# Nanobody trials against the VRR-NUC domain-containing protein of an unclassified Caudoviricetes phage

Target, VRR-NUC domain-containing protein: MTPEGKVKKFIDKYMAEHFPEAWKYNPPGGAFGKAGVPDKFFLYKGVLIAIEAKAEDGKPTKLQLRNLQQLKEQGAIAAIVKGENLERMDQIRKAVKELLVKRGVETW
Starting nanobody: DVQLQESGGGSVQAGGSLTLSCTASGLIFSMSIDGWYRQAPGKERELIATIFPDGTIKYKDSVQGRFIITRDNTGDNTKSTVTLQMNRLKPEDTAVYYCNTFSMGKAKITWGQGTRVTVSS

Predicted structure:
Amino acid sequence: MTPEGKVKKFIDKYMAEHFPEAWKYNPPGGAFGKAGVPDKFFLYKGVLIAIEAKAEDGKPTKLQLRNLQQLKEQGAIAAIVKGENLERMDQIRKAVKELLVKRGVETW
Amino acid sequence: DVQLQESGGGSVQAGGSLTLSCTASGLIFSMSIDGWYRQAPGKERELIATIFPDGTIKYKDSVQGRFIITRDNTGDNTKSTVTLQMNRLKPEDTAVYYCNTFSMGKAKITWGQGTRVTVSS
């Protein structure tokens, strides 16, 4: 299994543990990958979570960064996870929880 | 620019059916995650149905088996219609229903304006 593949598996395990009801979609590679589409999407209680997985020494492309930033500006949780970084995943989980709290106040 | 227009809402007696439509205009690719949400008075907006780019469909348990989401794209990808067929409606289904599309290729999230559904006992 590739280093990046290990990171993807780590993300899946974390999300299954902490967000078991989340709906998951992993875009295929090829044209989607060339368009900089993130590796993993999760829908949890209406929150879109987009995650780009990278090996510890990996670098996101400019297109991947642009897409993640655009999603973030539109209210998604969009993040890069480098390596099997538990602290980073905990940060993502905290951000999801905070957004759900705001949604209960700000939705209309 | 993607624009969404919902239609098909209205009033129906319990046990009845309604069909909601969400028409998207602008460049639509098969790389979309399309969903229906609803918001009852005094409650949070909830995700009830989603269709993914690969055709995988998910439903919230409360509507599973009663609601059917479908998606029909035009041949030139300039229009898309996402439909929610709602059967065996209950008063608890009363809400404003919103469609949502995420165009992954454009990194664009779009919400419709909502259509009201009222189910009377």

Every structure, contact and outcome on this page is a model's prediction, and none was measured in an experiment. Residues are numbered sequentially along each chain.

Trial 1. The starting design served as the first reference. Four mutations were made together: P to L at position 53 and K to P at position 58, both in CDR2, and F to V at position 102 and A to Y at position 107, both in CDR3. In the reference, P53 lay against target Y25 and K58 against target W23. F102 sat among target F41, L48 and L71, while A107 touched target N67 and L71 and made a backbone hydrogen bond to Q74. Mutant P53L, K58P, F102V, A107Y; the predicted target binding was strongly diminished, and the reference was kept. The model could not place this variant with confidence, so its new contacts can't be read. Y is far bulkier than A, which may have strained the fit at 107, but no single mutation can be blamed.

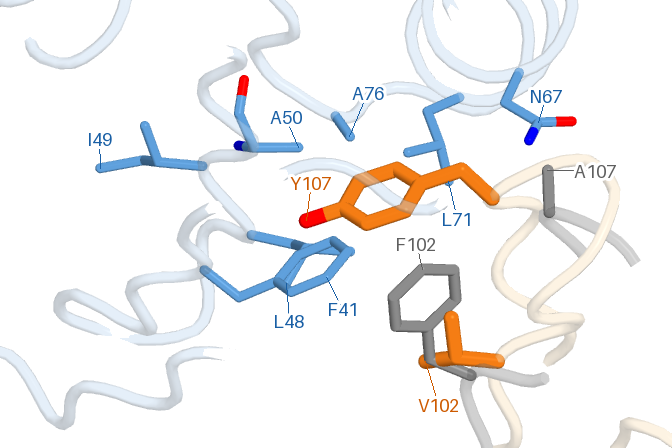
Close-up of A107Y and F102V laid onto the earlier design's pose, with the old side chains gray, the new ones orange and target residues such as F41, L48, N67 and L71 blue. In every panel, a dashed line is a polar contact in that particular model; the text follows the consensus of the predictions, so the two can differ.

Trial 2. Two mutations were paired: D to H at position 54 in CDR2, and F to Y at position 102 in CDR3. D54 touched target Y25, and F102 filled a greasy spot made by target F41, L48 and L71. When introduced into this binder, the pair was predicted to impair binding to the target severely, so the reference stayed. The binding pose was again too uncertain to give contacts. Y adds a polar hydroxyl to a ring that had nonpolar neighbors, a possible cost, though H54 may have mattered as much.

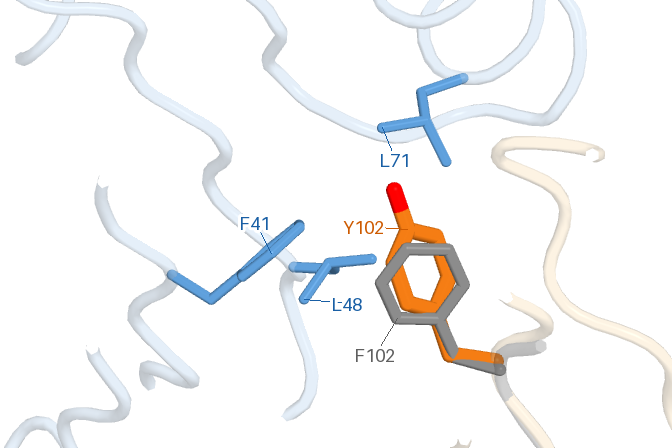
Close-up of F102Y laid onto the earlier design's pose, with target residues F41, L48 and L71.

Trial 3. Four mutations were combined: I to D at position 28 and M to L at position 31 in CDR1, with S to D at position 103 and M to F at position 104 in CDR3. I28 and S103 had no steady contact with the target. M31 touched target F32, and M104 reached target Y25, V37 and F41. As a result of these mutations, affinity toward the target was predicted to be lost by a wide margin; the reference did not change. L31 no longer met F32, and F104 kept Y25 and F41 but not V37. Elsewhere, D54 let go of Y25 and I109 of target L71. The weaker prediction fits this thinner contact set, but its source among the four is unknown.

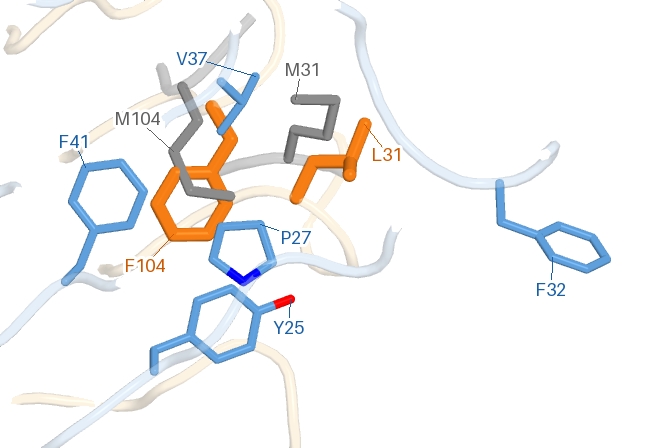
Close-up of M104F and M31L, with target residues Y25, P27, F32, V37 and F41.

Trial 4. D to K at position 54 was joined with F to M at position 102. The old residues were those of trial 2: D54 against target Y25, and F102 among target F41, L48 and L71. As a variant of the reference, the double mutant was predicted to be a far weaker binder of the target, and it was set aside. No trustworthy pose came out, so the contacts explain nothing here. The mutation at 54 reverses a charge and the one at 102 removes an aromatic ring; either could have contributed.

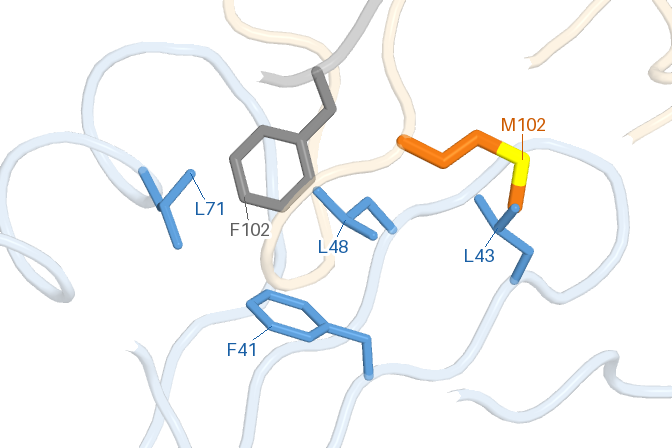
Close-up of F102M laid onto the earlier design's pose, with target residues F41, L43, L48 and L71.

Trial 5. A single mutation was made, A to M at position 107 in CDR3. A107 touched target N67 and L71, and its backbone was hydrogen-bonded to Q74. Annotation for the binder: A107M was predicted to make it bind the target better, and it became the new reference. M107 kept the old contacts and added target V37, P38 and Q70, with a second backbone hydrogen bond, to Q70. I33 gained target Y25 while D54 lost it. The longer, nonpolar side chain probably helped by covering more of the surface.

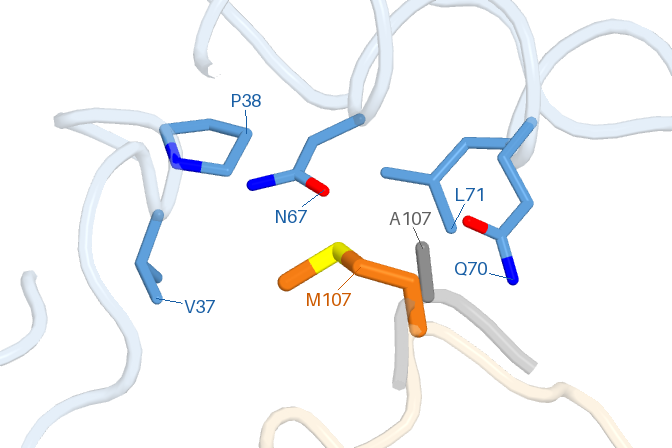
Close-up of A107M, with target residues V37, P38, N67, Q70 and L71.

Trial 6. Four mutations were made: M to T at position 31 in CDR1, and in CDR3 M to V at position 104, K to R at position 106 and M to Y at position 107. M31 touched target F32, M104 touched Y25 and F41, and the backbone of K106 was hydrogen-bonded to Q70. M107 had the broad contacts described in trial 5. Mutant M31T, M104V, K106R, M107Y; the predicted target binding was strongly diminished, and the reference held. T31 still met F32, but V104 only grazed target V37 and R106 lost its backbone bond. Y107 gained a hydrogen bond to N67, yet lost V37, P38 and both backbone bonds. The shorter V may have left a gap at 104, though the effects cannot be separated.

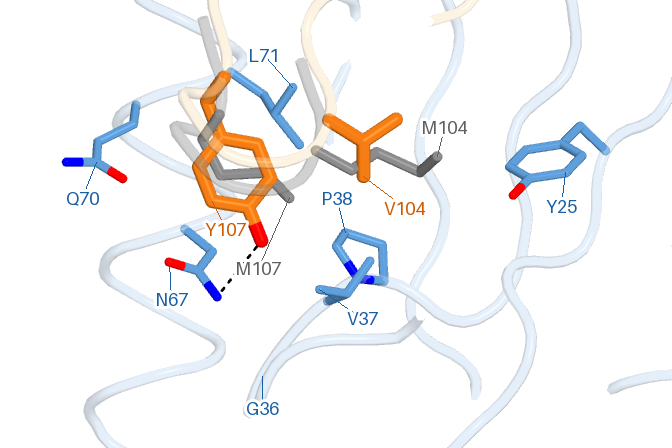
Close-up of M107Y and M104V, with target residues including Y25, V37, N67, Q70 and L71.

Trial 7. I to V at position 33 in CDR1 was tested alone. I33 lay against target Y25. When introduced into this binder, I33V was predicted to impair binding to the target, and I33 was retained. V33 had no steady target contact. F52 gained target W23, and I109 exchanged L71 for Q74. Since V is one carbon shorter than I, the lost contact with Y25 is a likely reason.

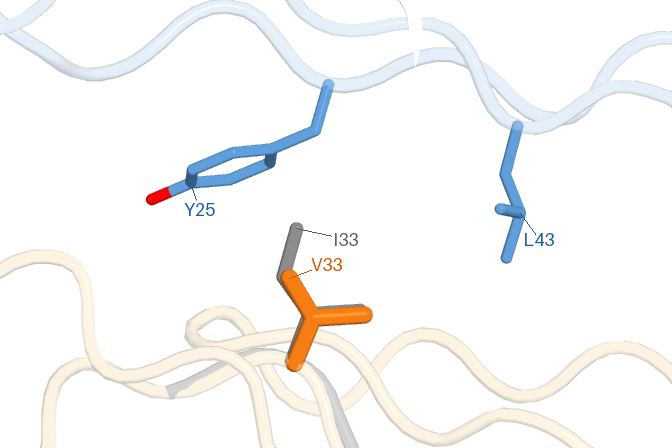
Close-up of I33V, with target residues Y25 and L43.

Trial 8. G to R at position 105 in CDR3 was also tested alone. G105 met the target through a backbone hydrogen bond to K34. As a result of G105R, affinity toward the target was predicted to be neither gained nor lost, and the reference kept its G. The bond to K34 remained, and F52 gained target W23. Because the backbone makes that bond, it could plausibly tolerate a new side chain.

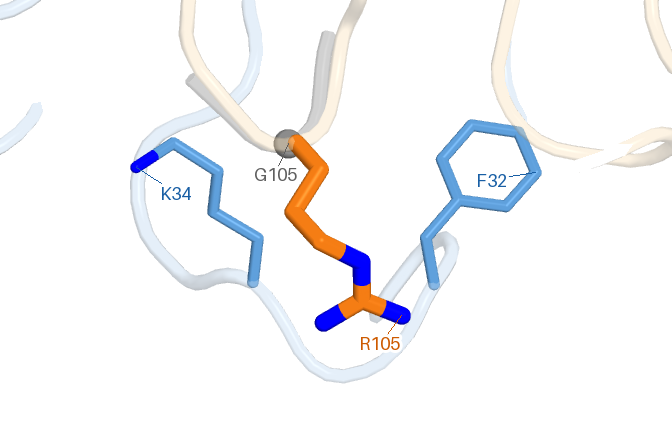
Close-up of G105R, with target residues F32 and K34.

Trial 9. I to D at position 28, M to L at position 31, M to F at position 104 and M to A at position 107 were combined. I28 had no steady contact, M31 touched target F32, M104 touched Y25 and F41, and M107 had its wide contacts around V37, N67 and L71. As a variant of the reference, this one was predicted to be a far weaker binder of the target and was not carried forward. L31 kept F32, and F104 exchanged Y25 for F32 and V37. A107 touched only Q70, I33 lost Y25, and I109 lost both L71 and its backbone bond to Q74. The losses around 107 and 109 probably mattered, but their cause is not isolated.

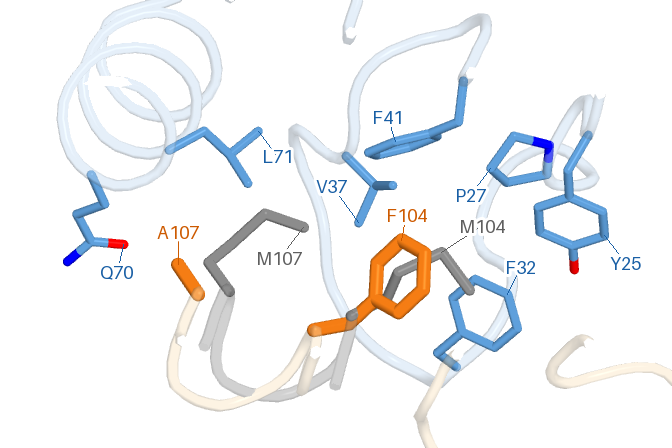
Close-up of M104F and M107A, with target residues including Y25, F32, V37, F41, Q70 and L71.

Trial 10. Four mutations were made: P to L at position 53 and Y to V at position 59 in CDR2, and G to Y at position 105 and I to P at position 109 in CDR3. P53 touched target Y25, Y59 made slight contact with W23, and the backbone of G105 bonded to K34. I109 lay on target L48 and L71 and had a backbone bond to Q74. Annotation for the binder: this set was predicted to make it bind the target far worse, and the reference stayed. The modelled pose was not reliable enough to describe. P restricts the backbone, a possible problem at 109, but three other changes came with it.

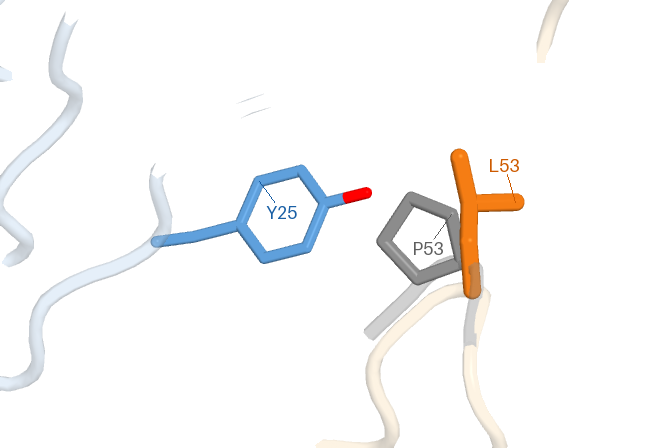
Close-up of P53L laid onto the earlier design's pose, with target residue Y25.

Trial 11. M to R at position 31, F to L at position 52, Y to D at position 59 and G to I at position 105 were combined. M31 touched target F32, F52 touched Y25 and L43, Y59 made slight contact with W23, and G105 had its backbone bond to K34. Mutant M31R, F52L, Y59D, G105I; the predicted target binding was diminished, and the reference was unchanged. R31 gained a hydrogen bond to the backbone of F32, and I105 kept the bond to K34. L52 lost L43, D59 still made only slight contact, and I33 lost Y25. Replacing the aromatic ring at 52 may have cost contact, though the trial doesn't isolate it.

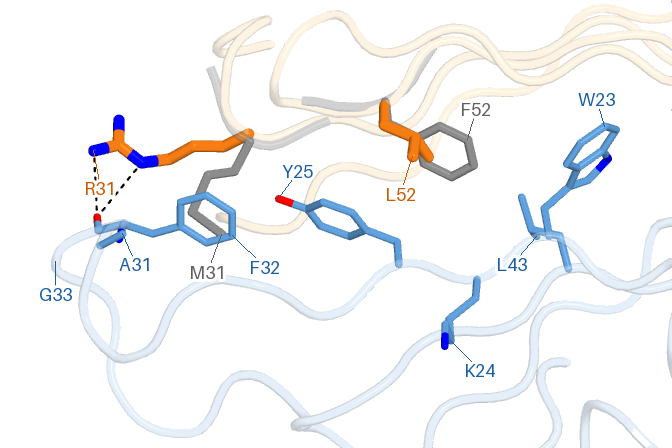
Close-up of F52L and M31R, with target residues including W23, Y25, F32 and L43.

Trial 12. F to D at position 102 was paired with G to L at position 105. F102 sat among target F41, L48 and L71, and the backbone of G105 bonded to K34. When introduced into this binder, the pair was predicted to impair binding to the target severely, and it was dropped. No dependable pose was available. A charged D is poorly suited to a nonpolar setting, which may explain much of the drop, but L105 was present too.

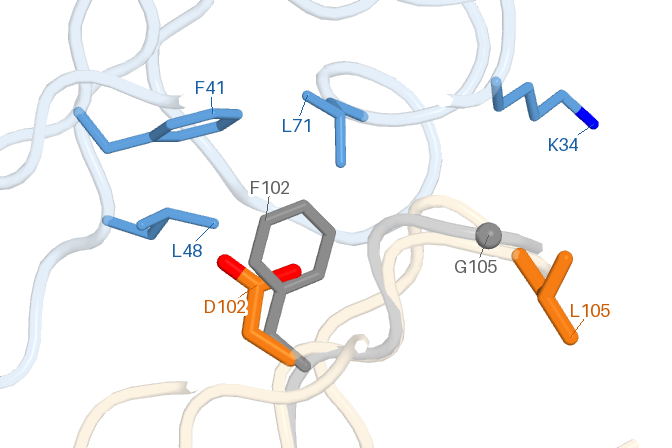
Close-up of F102D and G105L laid onto the earlier design's pose, with target residues K34, F41, L48 and L71.

Trial 13. M to I at position 31 was paired with T to V at position 50 in CDR2. M31 touched target F32 and T50 touched W23. As a result of the two mutations, affinity toward the target was predicted to be neither gained nor lost, so neither was carried forward. I31 and V50 kept those contacts. F52 gained W23, D54 gained Y25 and I109 gained Q74, while I33 lost Y25 and I109 lost L71. These mixed shifts are consistent with an even result.

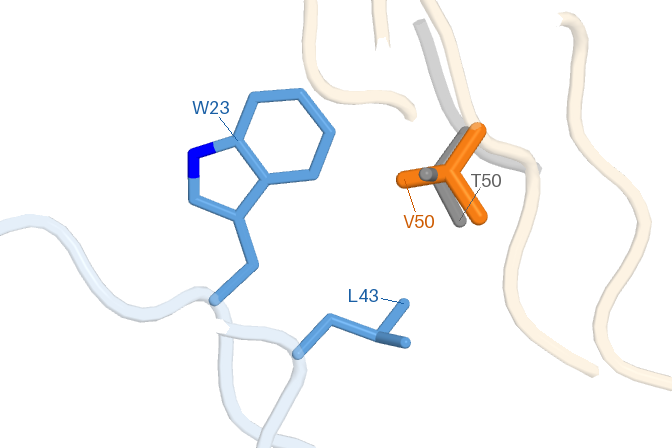
Close-up of T50V, with target residues W23 and L43.

Trial 14. F to V at position 102 was paired with G to R at position 105. F102 touched target F41, L48 and L71, and G105 had its backbone bond to K34. As a variant of the reference, the double mutant was predicted to be a stronger binder of the target, and it became the new reference. V102 touched only L48, and R105 kept the bond to K34. I33 gained F41 and I109 gained Q74, while M104 lost Y25. The contacts do not clearly explain the gain. R105 alone had made no difference in trial 8, but V102 was never tested alone, so the credit belongs to the pair.

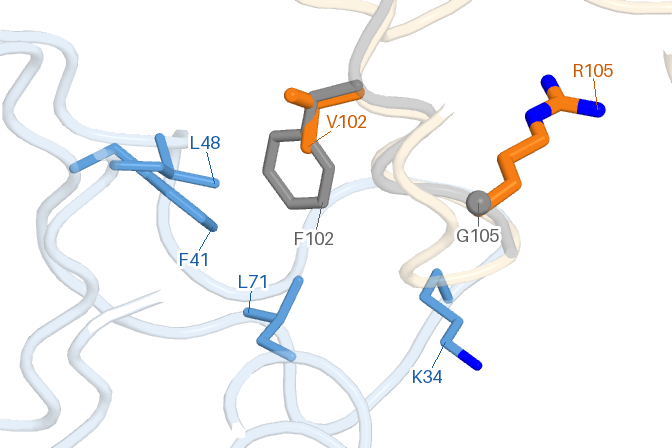
Close-up of F102V and G105R, with target residues K34, F41, L48 and L71.

Trial 15. Four mutations were made: M to E at position 31 and D to V at position 34 in CDR1, and M to L at position 104 and M to A at position 107 in CDR3. M31 lightly touched target A31 and F32, D34 had no steady contact, and M104 touched F41. M107 covered V37, P38, N67, Q70 and L71, with a backbone bond to Q74. Annotation for the binder: this set was predicted to make it bind the target better, and it became the new reference. E31 lay against F32, and V34 still had no contact. L104 reached Y25, F32, V37 and F41. A107 gave up V37 and P38 but kept the rest, and R105 now touched F32 and hydrogen-bonded to the backbone of A31. The wider nonpolar contact of L104 may have offset the smaller A107, but the four were not separated.

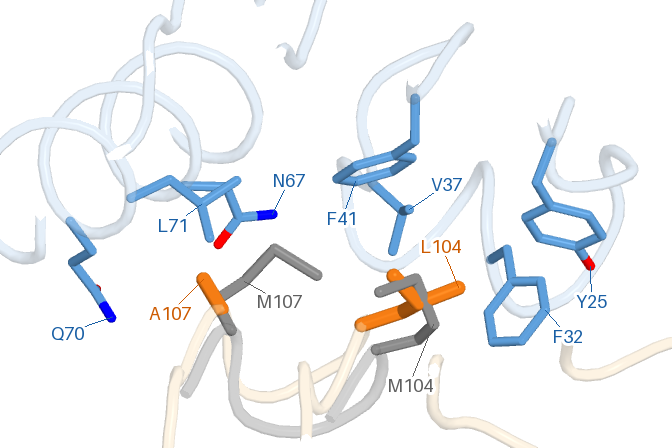
Close-up of M107A and M104L, with target residues including Y25, F32, V37, F41, N67 and L71.

Trial 16. I to Q at position 33, T to N at position 50, F to W at position 52 and K to I at position 58 were combined. I33 touched target F41, T50 and K58 touched W23, and F52 touched W23, Y25 and L43. Mutant I33Q, T50N, F52W, K58I; the predicted target binding was strongly diminished, and the reference remained in place. Q33 moved to L43, while N50 and I58 kept W23. W52 lost W23 but touched K24, Y25, F41 and L43. E31 and L104 lost F32, and R105 lost its bond to A31. A polar Q suits nonpolar neighbors less well than I, one possible factor among several.

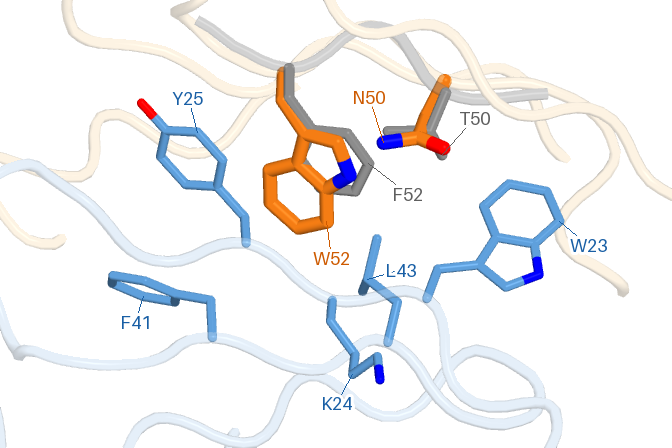
Close-up of F52W and T50N, with target residues W23, K24, Y25, F41 and L43.

The best design overall was the variant from trial 15, predicted to bind far more strongly than the starting design. It differs from the start by M31E, D34V, F102V, M104L and G105R; position 107 returned to A.

Final nanobody: DVQLQESGGGSVQAGGSLTLSCTASGLIFSESIVGWYRQAPGKERELIATIFPDGTIKYKDSVQGRFIITRDNTGDNTKSTVTLQMNRLKPEDTAVYYCNTVSLRKAKITWGQGTRVTVSS

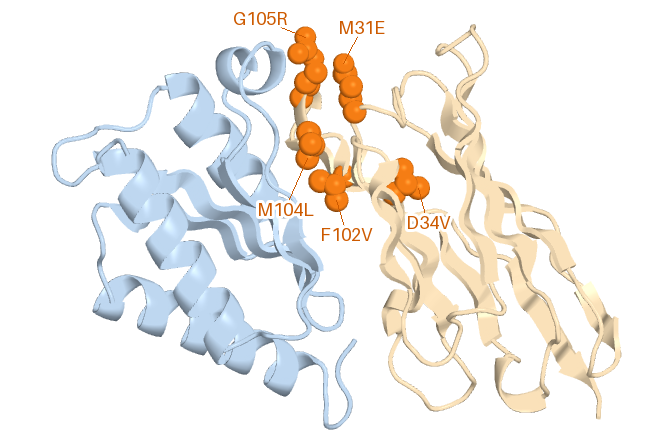
The whole final complex, with the target pale blue, the binder pale orange and the side chains that differ from the start shown as orange spheres.

What this target wants from a binder, as far as the predictions show, is a mostly nonpolar surface that meets two areas. The first is the patch around target W23, Y25, F41 and L43, covered by L47 and CDR2 with help from I33. The predictions favor I at 33, where V alone was worse, and F at 52, where L and W appeared only in weaker sets. T50 and K58 both rest on W23; V at 50 was tolerated alongside I31, while P and I at 58 came only in failed combinations. P53 and D54 are best left alone, since every set that changed them did much worse, though never in isolation.

The second area, around target F32, V37, L48, N67, Q70 and L71, belongs mainly to CDR3. At 102, V worked beside R105 but failed in an earlier set, and Y, M and D appeared only in failures, so a small nonpolar residue is favored with some doubt. At 104, L is favored over F or V, again only from combined changes. At 107, M beat A in the original setting, yet A served well beside L104; both sets with Y there failed. R at 105 was neutral alone but later reached A31 and F32. At 31, E is favored only as part of the winning set. The backbone hydrogen bonds from 105, 106, 107 and 109 to K34, Q70 and Q74 seem worth preserving, so P at 109 is a risk. Above all, the predictions advise against polar or charged residues at 33 and 102, and against judging a side chain apart from its neighbors.